Interviewer: The target is a restriction endonuclease from Methylomagnum ishizawai: MDWDHVWTDALLSDLPFKVELDQWGQIVMNPMKVRHVLMRNIISDQLKQVIAGYGKTLQCLPVMTPENVKMPDVVWFSPERYEQMMHSEISPIMPEVCVEVLAPGENVERLLHKKDLYLRGGAVEFWLCDDTGKLSFYDDLDVLEYSRLIPAFPHRVEPD

The starting nanobody, numbered sequentially along its chain, is: QVQLQESGGGLVQAGGSLRLSCAASAAISRFPSVGWYRQAPGKERAAAAAASGPNGTRAADSVKGRFTISRDNAKNTVYLQMNSLKPEDTAVYYCAAVDLSGDPSYYWGQGTQVTVSS

Modelled complex:
Amino acid sequence: MDWDHVWTDALLSDLPFKVELDQWGQIVMNPMKVRHVLMRNIISDQLKQVIAGYGKTLQCLPVMTPENVKMPDVVWFSPERYEQMMHSEISPIMPEVCVEVLAPGENVERLLHKKDLYLRGGAVEFWLCDDTGKLSFYDDLDVLEYSRLIPAFPHRVEPD
Amino acid sequence: QVQLQESGGGLVQAGGSLRLSCAASAAISRFPSVGWYRQAPGKERAAAAAASGPNGTRAADSVKGRFTISRDNAKNTVYLQMNSLKPEDTAVYYCAAVDLSGDPSYYWGQGTQVTVSS
């Protein structure tokens, strides 16, 4: 199944799931649990506040990767990359920052695989938010103590 | 290509203040983020304060409430106001900037020494 069928399929569009495609075009569905949604929104809101006026923060954006379409929880685009993608149905270009929030019970190795996909696909940094709200920052070489792109972003976010 | 030059370091007594300046050879408004980093003797370089976008700022926990980063776009200068200085703040302080107008580029200054005496 290709992405055009995924997002136009009425059965899929109404489900409370994050929908992605694997390397064979098979649908991968991840349930949208309350804590995951809260953490995703907190990260997105804080990112918009921290780097307000430069680039764009979006949530759950369909992005083409080396392993088909993925949907990073939060993304940040520079103005240049945003301009290249904003008229597309699926982003053909990786955002500079891709963020994944670990859902309760989710396998962290799956998110670290997405890290490799996003970085190979052109992302500059990958951010992982664990279930306690702690951020880990990665580039293509190392784990980073802080984001080099957006160093004003904190190492921890908290639900109210 | 872009050059960053720090100034304002020196010797100061504990409890005192310093203001570091970082002059850029290009318009600092083009950088999404700028920061001040420090390297104490025998330690790795670590972030002290950072600014992202026009309003986002953060200071490391060890200097929170004491250090404030700011930009002056008209002067192409980034500042670090350091108050209530402690001997632990003794380090070489580096200005840094990131440029995303193309492939990511990271620029560092030469560093300026700050020494805080007891």

Designer: All structures and binding effects here are computed estimates that only experiments could confirm.

Interviewer: In the first trial, how do P54R and P104V change binding?

Designer: They're predicted to erode it sharply, so the start remains the running best. The binder's Pro54, in CDR2, rests on target Ala52, and its Pro104, in CDR3, on Val124. The variant has no reliable pose, so neither mutation can be singled out.

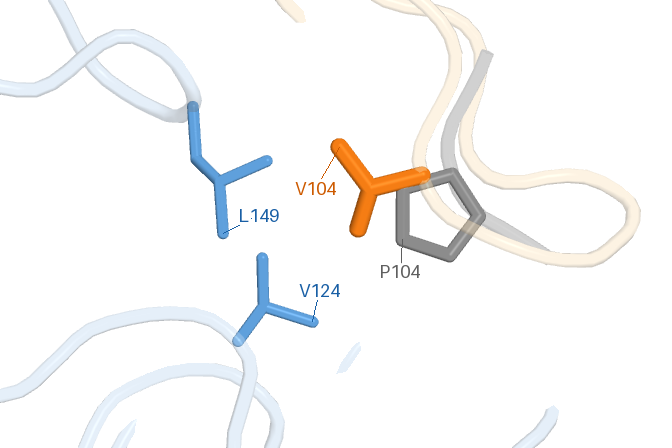
P104V overlaid on the earlier pose near Val124 and Leu149, with the old side chain gray, the new orange and target residues blue. The close-ups each come from a single predicted structure, whose polar contacts are dashed; only those that persist from model to model count as bonds in the text.

Interviewer: Do S52D and G56F improve, impair or maintain binding?

Designer: They likely impair it badly, leaving no dependable pose. Binder Ser52 sits against target Ile51 and Ile150 and hydrogen-bonds to Ala152's backbone, while binder Gly56 makes a backbone hydrogen bond with Val50. Aspartate may be costly to bury beside those isoleucines.

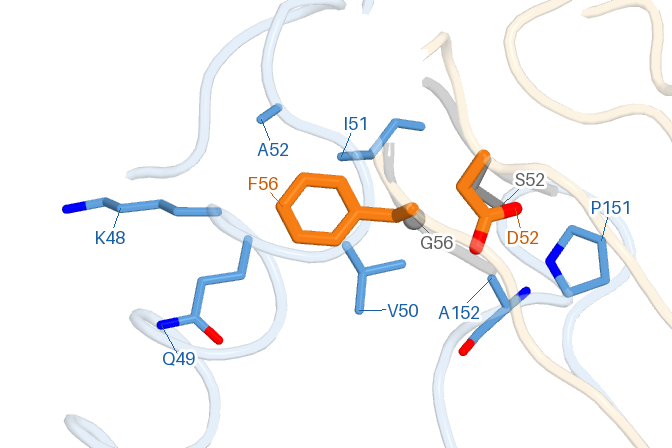
S52D and G56F overlaid on the earlier pose near target Val50, Ile51 and Ala152.

Interviewer: Is V34Y with P54R bad news for binding?

Designer: Yes, predicted binding suffers greatly, and the pose is uncertain. Binder Val34, in CDR1, has no lasting target contact to lose, though tyrosine might crowd the nanobody's own core. Arginine at 54 now features in two losses, but never alone.

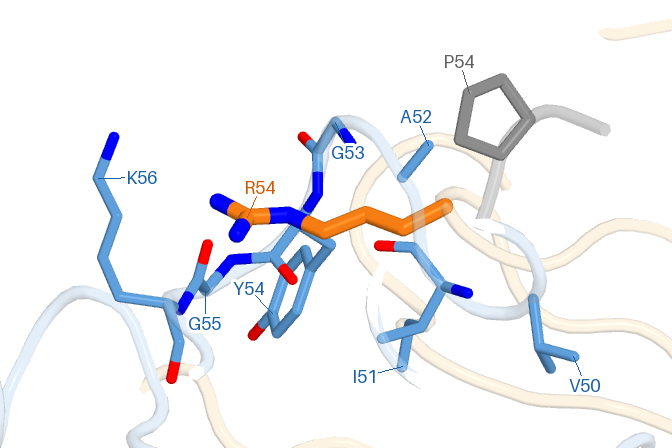
P54R overlaid on the earlier pose near target Ala52, Gly53 and Tyr54.

Interviewer: What's the likely effect of S33Y and T57F?

Designer: Likely a large loss, with no convincing placement. Binder Ser33 hydrogen-bonds to target Leu149's backbone and lies against Pro151, whereas binder Thr57 only grazes Ala152. Tyrosine's hydroxyl probably reaches too far to stand in for serine's.

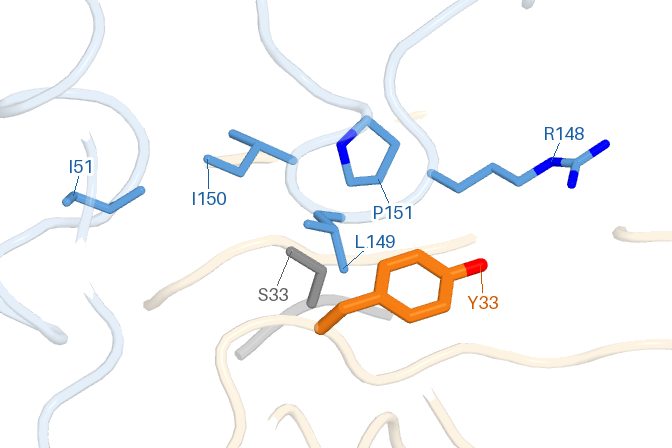
S33Y near target Leu149, Ile150 and Pro151.

Interviewer: Is the P32R and Y106I variant predicted to bind weaker than the running best, or stronger?

Designer: It's predicted to be much weaker. Binder Pro32 leans on target Tyr54, and binder Tyr106, in CDR3, on Arg148. Isoleucine lacks the flat ring that suits an arginine neighbor, but without a trustworthy pose that explanation is tentative.

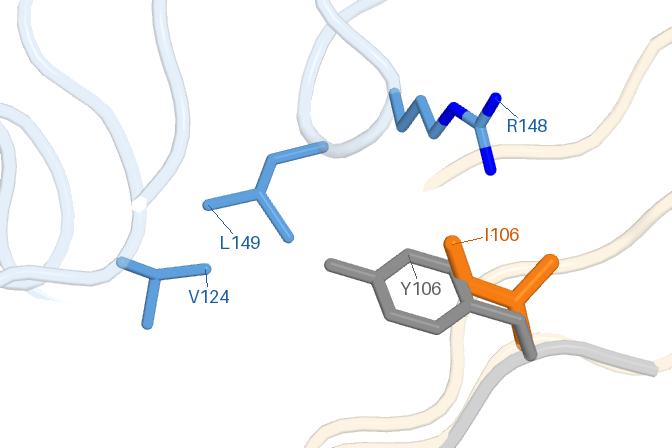
Y106I overlaid on the earlier pose near target Arg148 and Leu149.

Interviewer: Say we introduce S52Q and L100Y. Gain, loss or no real change?

Designer: A large predicted loss, with no settled pose. Binder Leu100 nestles against target Trp76, Ser78 and Leu149, where tyrosine may be too bulky. Glutamine may likewise be too long to keep Ser52's bond to the target backbone.

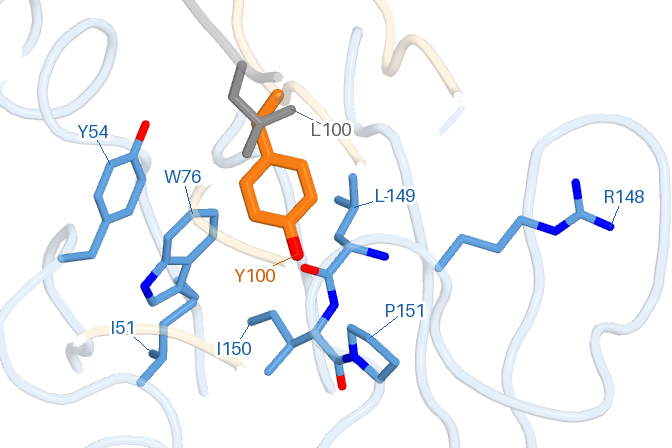
L100Y overlaid on the earlier pose near target Tyr54, Trp76 and Leu149.

Interviewer: Briefly, what do S33E and G53M do to binding?

Designer: They're expected to erode it severely, and the binder can't be placed reliably. Glutamate lacks Ser33's hydroxyl to donate a hydrogen bond to target Leu149. Methionine adds bulk where binder Gly53 skims target Val50, Ile51 and Ala52. Either could be responsible.

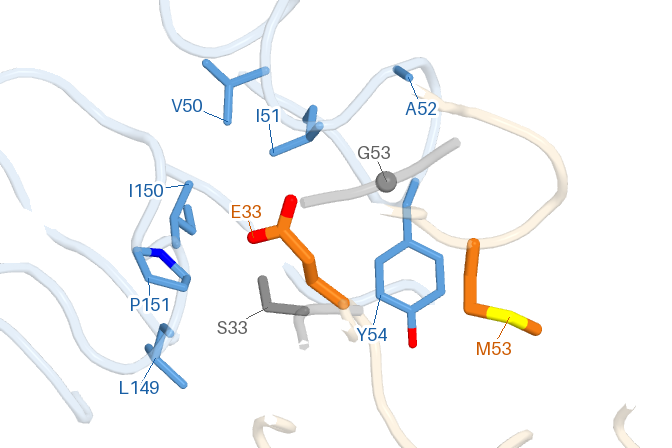
S33E and G53M near target Ile51, Ala52, Leu149 and Pro151.

Interviewer: And S52T with L100D: is binding improved, impaired or maintained?

Designer: Likely much impaired, again without a credible pose. Aspartate puts a charge where binder Leu100 meets the hydrophobic target residues Trp76 and Leu149. Threonine keeps Ser52's hydroxyl and adds a methyl, and its own effect can't be separated out.

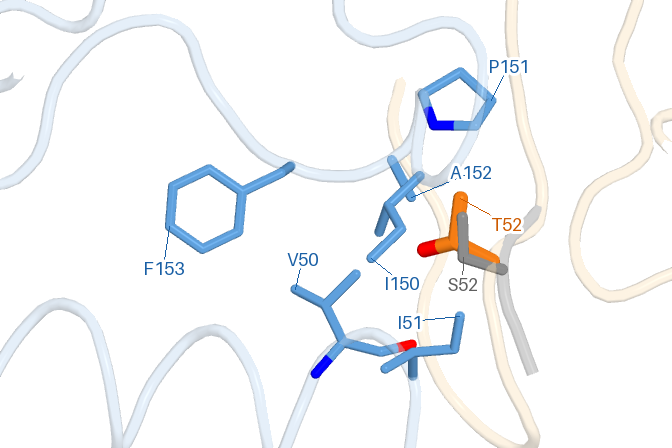
S52T overlaid on the earlier pose near target Ile51, Ile150 and Ala152.

Interviewer: Do R30S and P32I spell trouble for binding?

Designer: No, predicted binding rises greatly, and this becomes the running best. In CDR1, Arg30 only brushes target Tyr54, and Ser30 makes no steady contact. Where Pro32 touches just Tyr54, Ile32 reaches Ile51, Tyr54 and Trp76. Covering that hydrophobic patch plausibly explains the gain, though the serine may contribute.

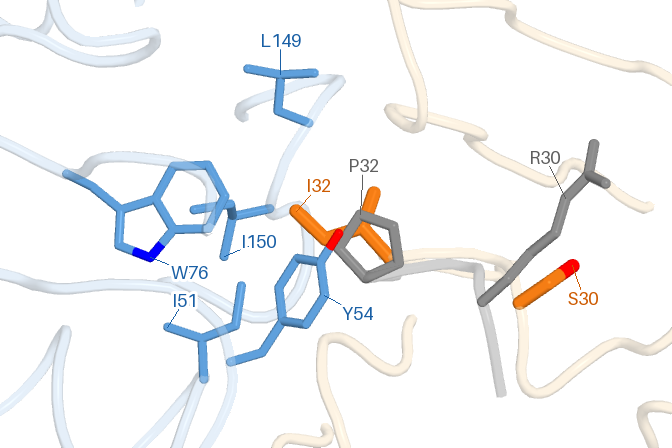
P32I and R30S near target Ile51, Tyr54 and Trp76.

Interviewer: On that design, what should we expect from I32T and G56Y?

Designer: Likely a loss in binding. The smaller, more polar Thr32 keeps target Ile51 but gives up Tyr54 and Trp76. Tyr56 lies against target Gln49 and Val50, without glycine's backbone bond to Val50. Elsewhere, binder Ala59 and Asp103 gain backbone hydrogen bonds to Tyr146 and Glu80, respectively. However, Asp103 also nears the like-charged target Glu96, and binder Arg58 leaves Pro154. The new contacts apparently don't compensate.

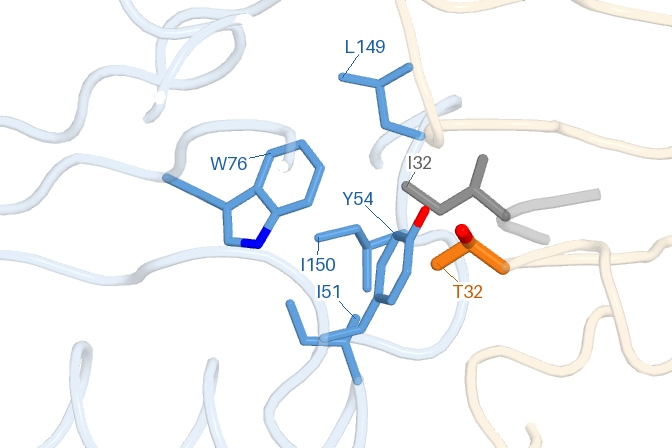
I32T near target Ile51, Tyr54 and Trp76.

Interviewer: Would the I32L and R58W variant be expected to bind weaker or stronger than the running best?

Designer: The prediction is far weaker. Leu32 keeps target Tyr54 and Trp76 but trades Ile51 for Leu149. Binder Arg58, in CDR2, hydrogen-bonds to target Tyr146 and Pro151's backbone and lies along Tyr146, Ala152 and Pro154. Trp58 retains only Ala152. Losing arginine's reach and hydrogen bonds may be the greater cost.

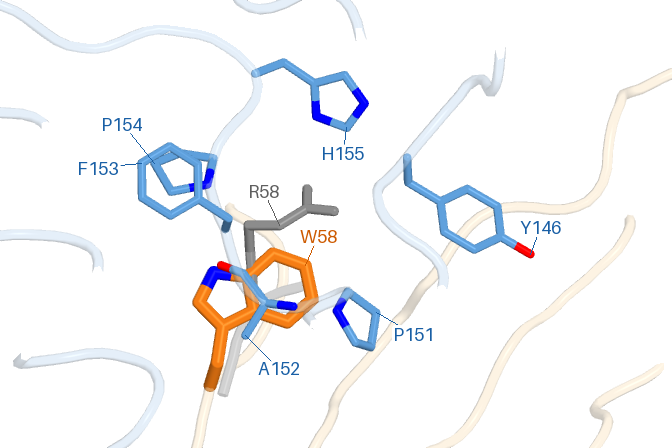
R58W near target Tyr146, Pro151, Ala152 and Pro154.

Interviewer: Suppose we make L100F and P104S. Gain, loss or neither?

Designer: A large computed loss, with the pose unresolved. In the running best, Leu100 touches target Trp76, Glu96 and Leu149, and Pro104 touches Val124 and Leu149. Phenylalanine is hydrophobic too, so shape may matter at 100, although serine also offers less nonpolar surface at 104.

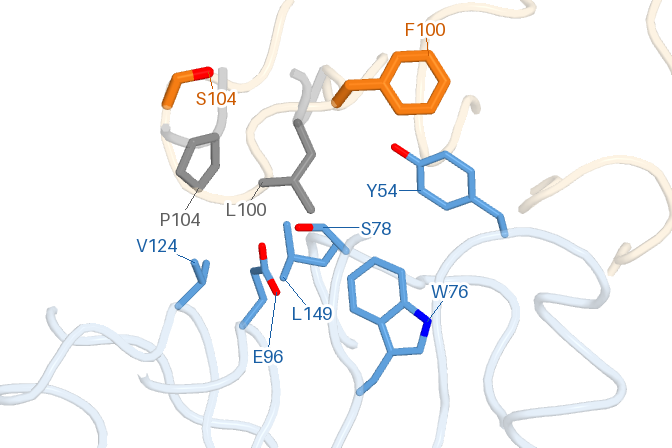
L100F and P104S overlaid on the earlier pose near target Trp76, Glu96, Val124 and Leu149.

Interviewer: How is binding changed by G53E and G56W?

Designer: It's predicted to fall steeply, with no clear pose. Binder Gly53 lightly touches target Ile51, and Gly56 bonds to Val50's backbone. Glycine allows backbone shapes that other residues resist, so replacing both may distort CDR2.

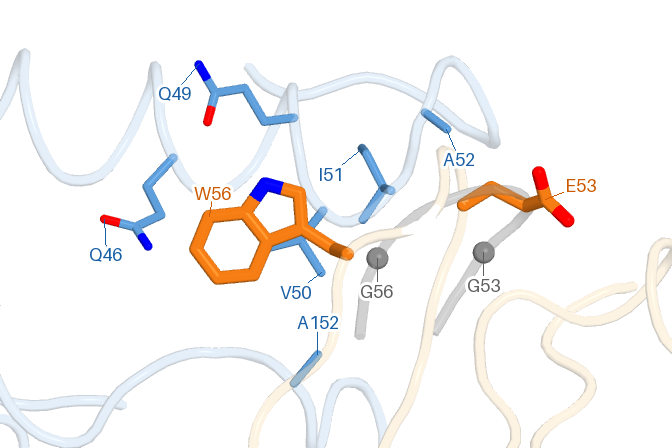
G56W and G53E near target Gln49, Val50 and Ile51.

Interviewer: Would P54K and P104V improve, impair or maintain binding?

Designer: They likely improve it, and both carry forward into the running best. Pro54 merely rests on target Ala52, whereas Lys54 forms a backbone-to-backbone hydrogen bond with it, perhaps using the amide hydrogen that proline lacks. Val104 has only faint contact with Val124 and Leu149. Arginine also has that hydrogen, yet P54R with P104V fares far worse on the starting design. The contacts don't explain the difference, and the altered CDR1 may matter.

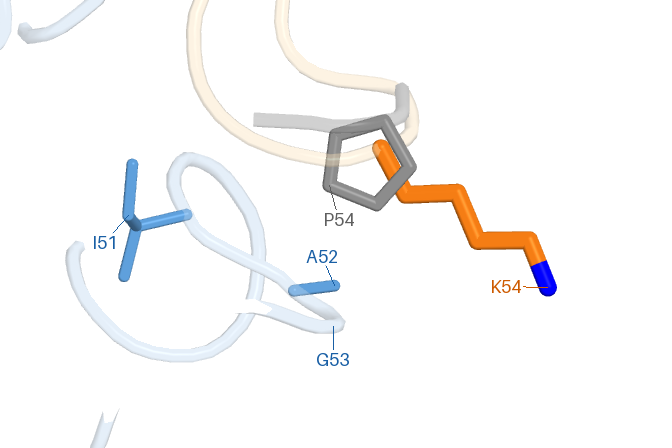
P54K near target Ile51, Ala52 and Gly53.

Interviewer: Are N55L and V104Y bad news for binding?

Designer: Yes, modelled binding suffers heavily, and no reliable pose emerges. Binder Asn55 has no regular target contact, and Val104 just grazes Val124 and Leu149, so lost contacts explain little. Asparagine may support the CDR2 turn, or tyrosine may crowd the interface.

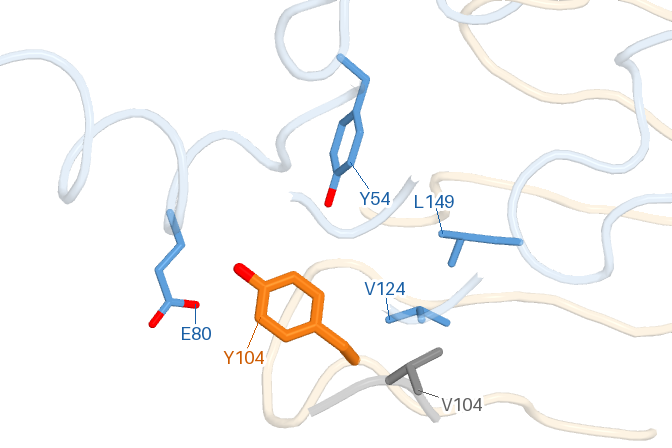
V104Y overlaid on the earlier pose near target Glu80, Val124 and Leu149.

Interviewer: Which design is best overall?

Designer: The one carrying R30S, P32I, P54K and P104V, with a confidently modelled interface and far better predicted binding than the start: QVQLQESGGGLVQAGGSLRLSCAASAAISSFISVGWYRQAPGKERAAAAAASGKNGTRAADSVKGRFTISRDNAKNTVYLQMNSLKPEDTAVYYCAAVDLSGDVSYYWGQGTQVTVSS

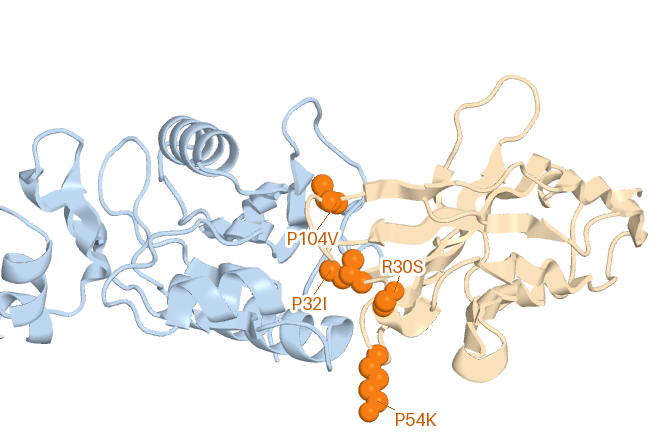
The final complex, with the target pale blue, the binder pale orange and the changed side chains as orange spheres.

Interviewer: What does this target want from a binder?

Designer: The predictions favor aliphatic side chains on its hydrophobic patch. Binder Ile32 covers target Ile51, Tyr54, Trp76 and Leu149, with Leu100 joining it on Trp76 and Leu149, and Val98 on Leu149.

They also favor hydrogen bonds to the target's backbone. Small binder serines at 33 and 52 reach Leu149 and Ala152, while the backbones of binder Lys54 and Gly56 pair with target Ala52 and Val50. Around these, binder Ala50 meets Pro151, the long Arg58 spans Tyr146, Ala152 and Pro154, and the aromatic Tyr106 lies against Arg148.

They disfavor bulk or charge at binder positions 33, 52 and 53, aromatics at 56 and 58, polar residues at 32, and rings or an acid at 100. Every mutation comes paired with another, so each preference remains an inference.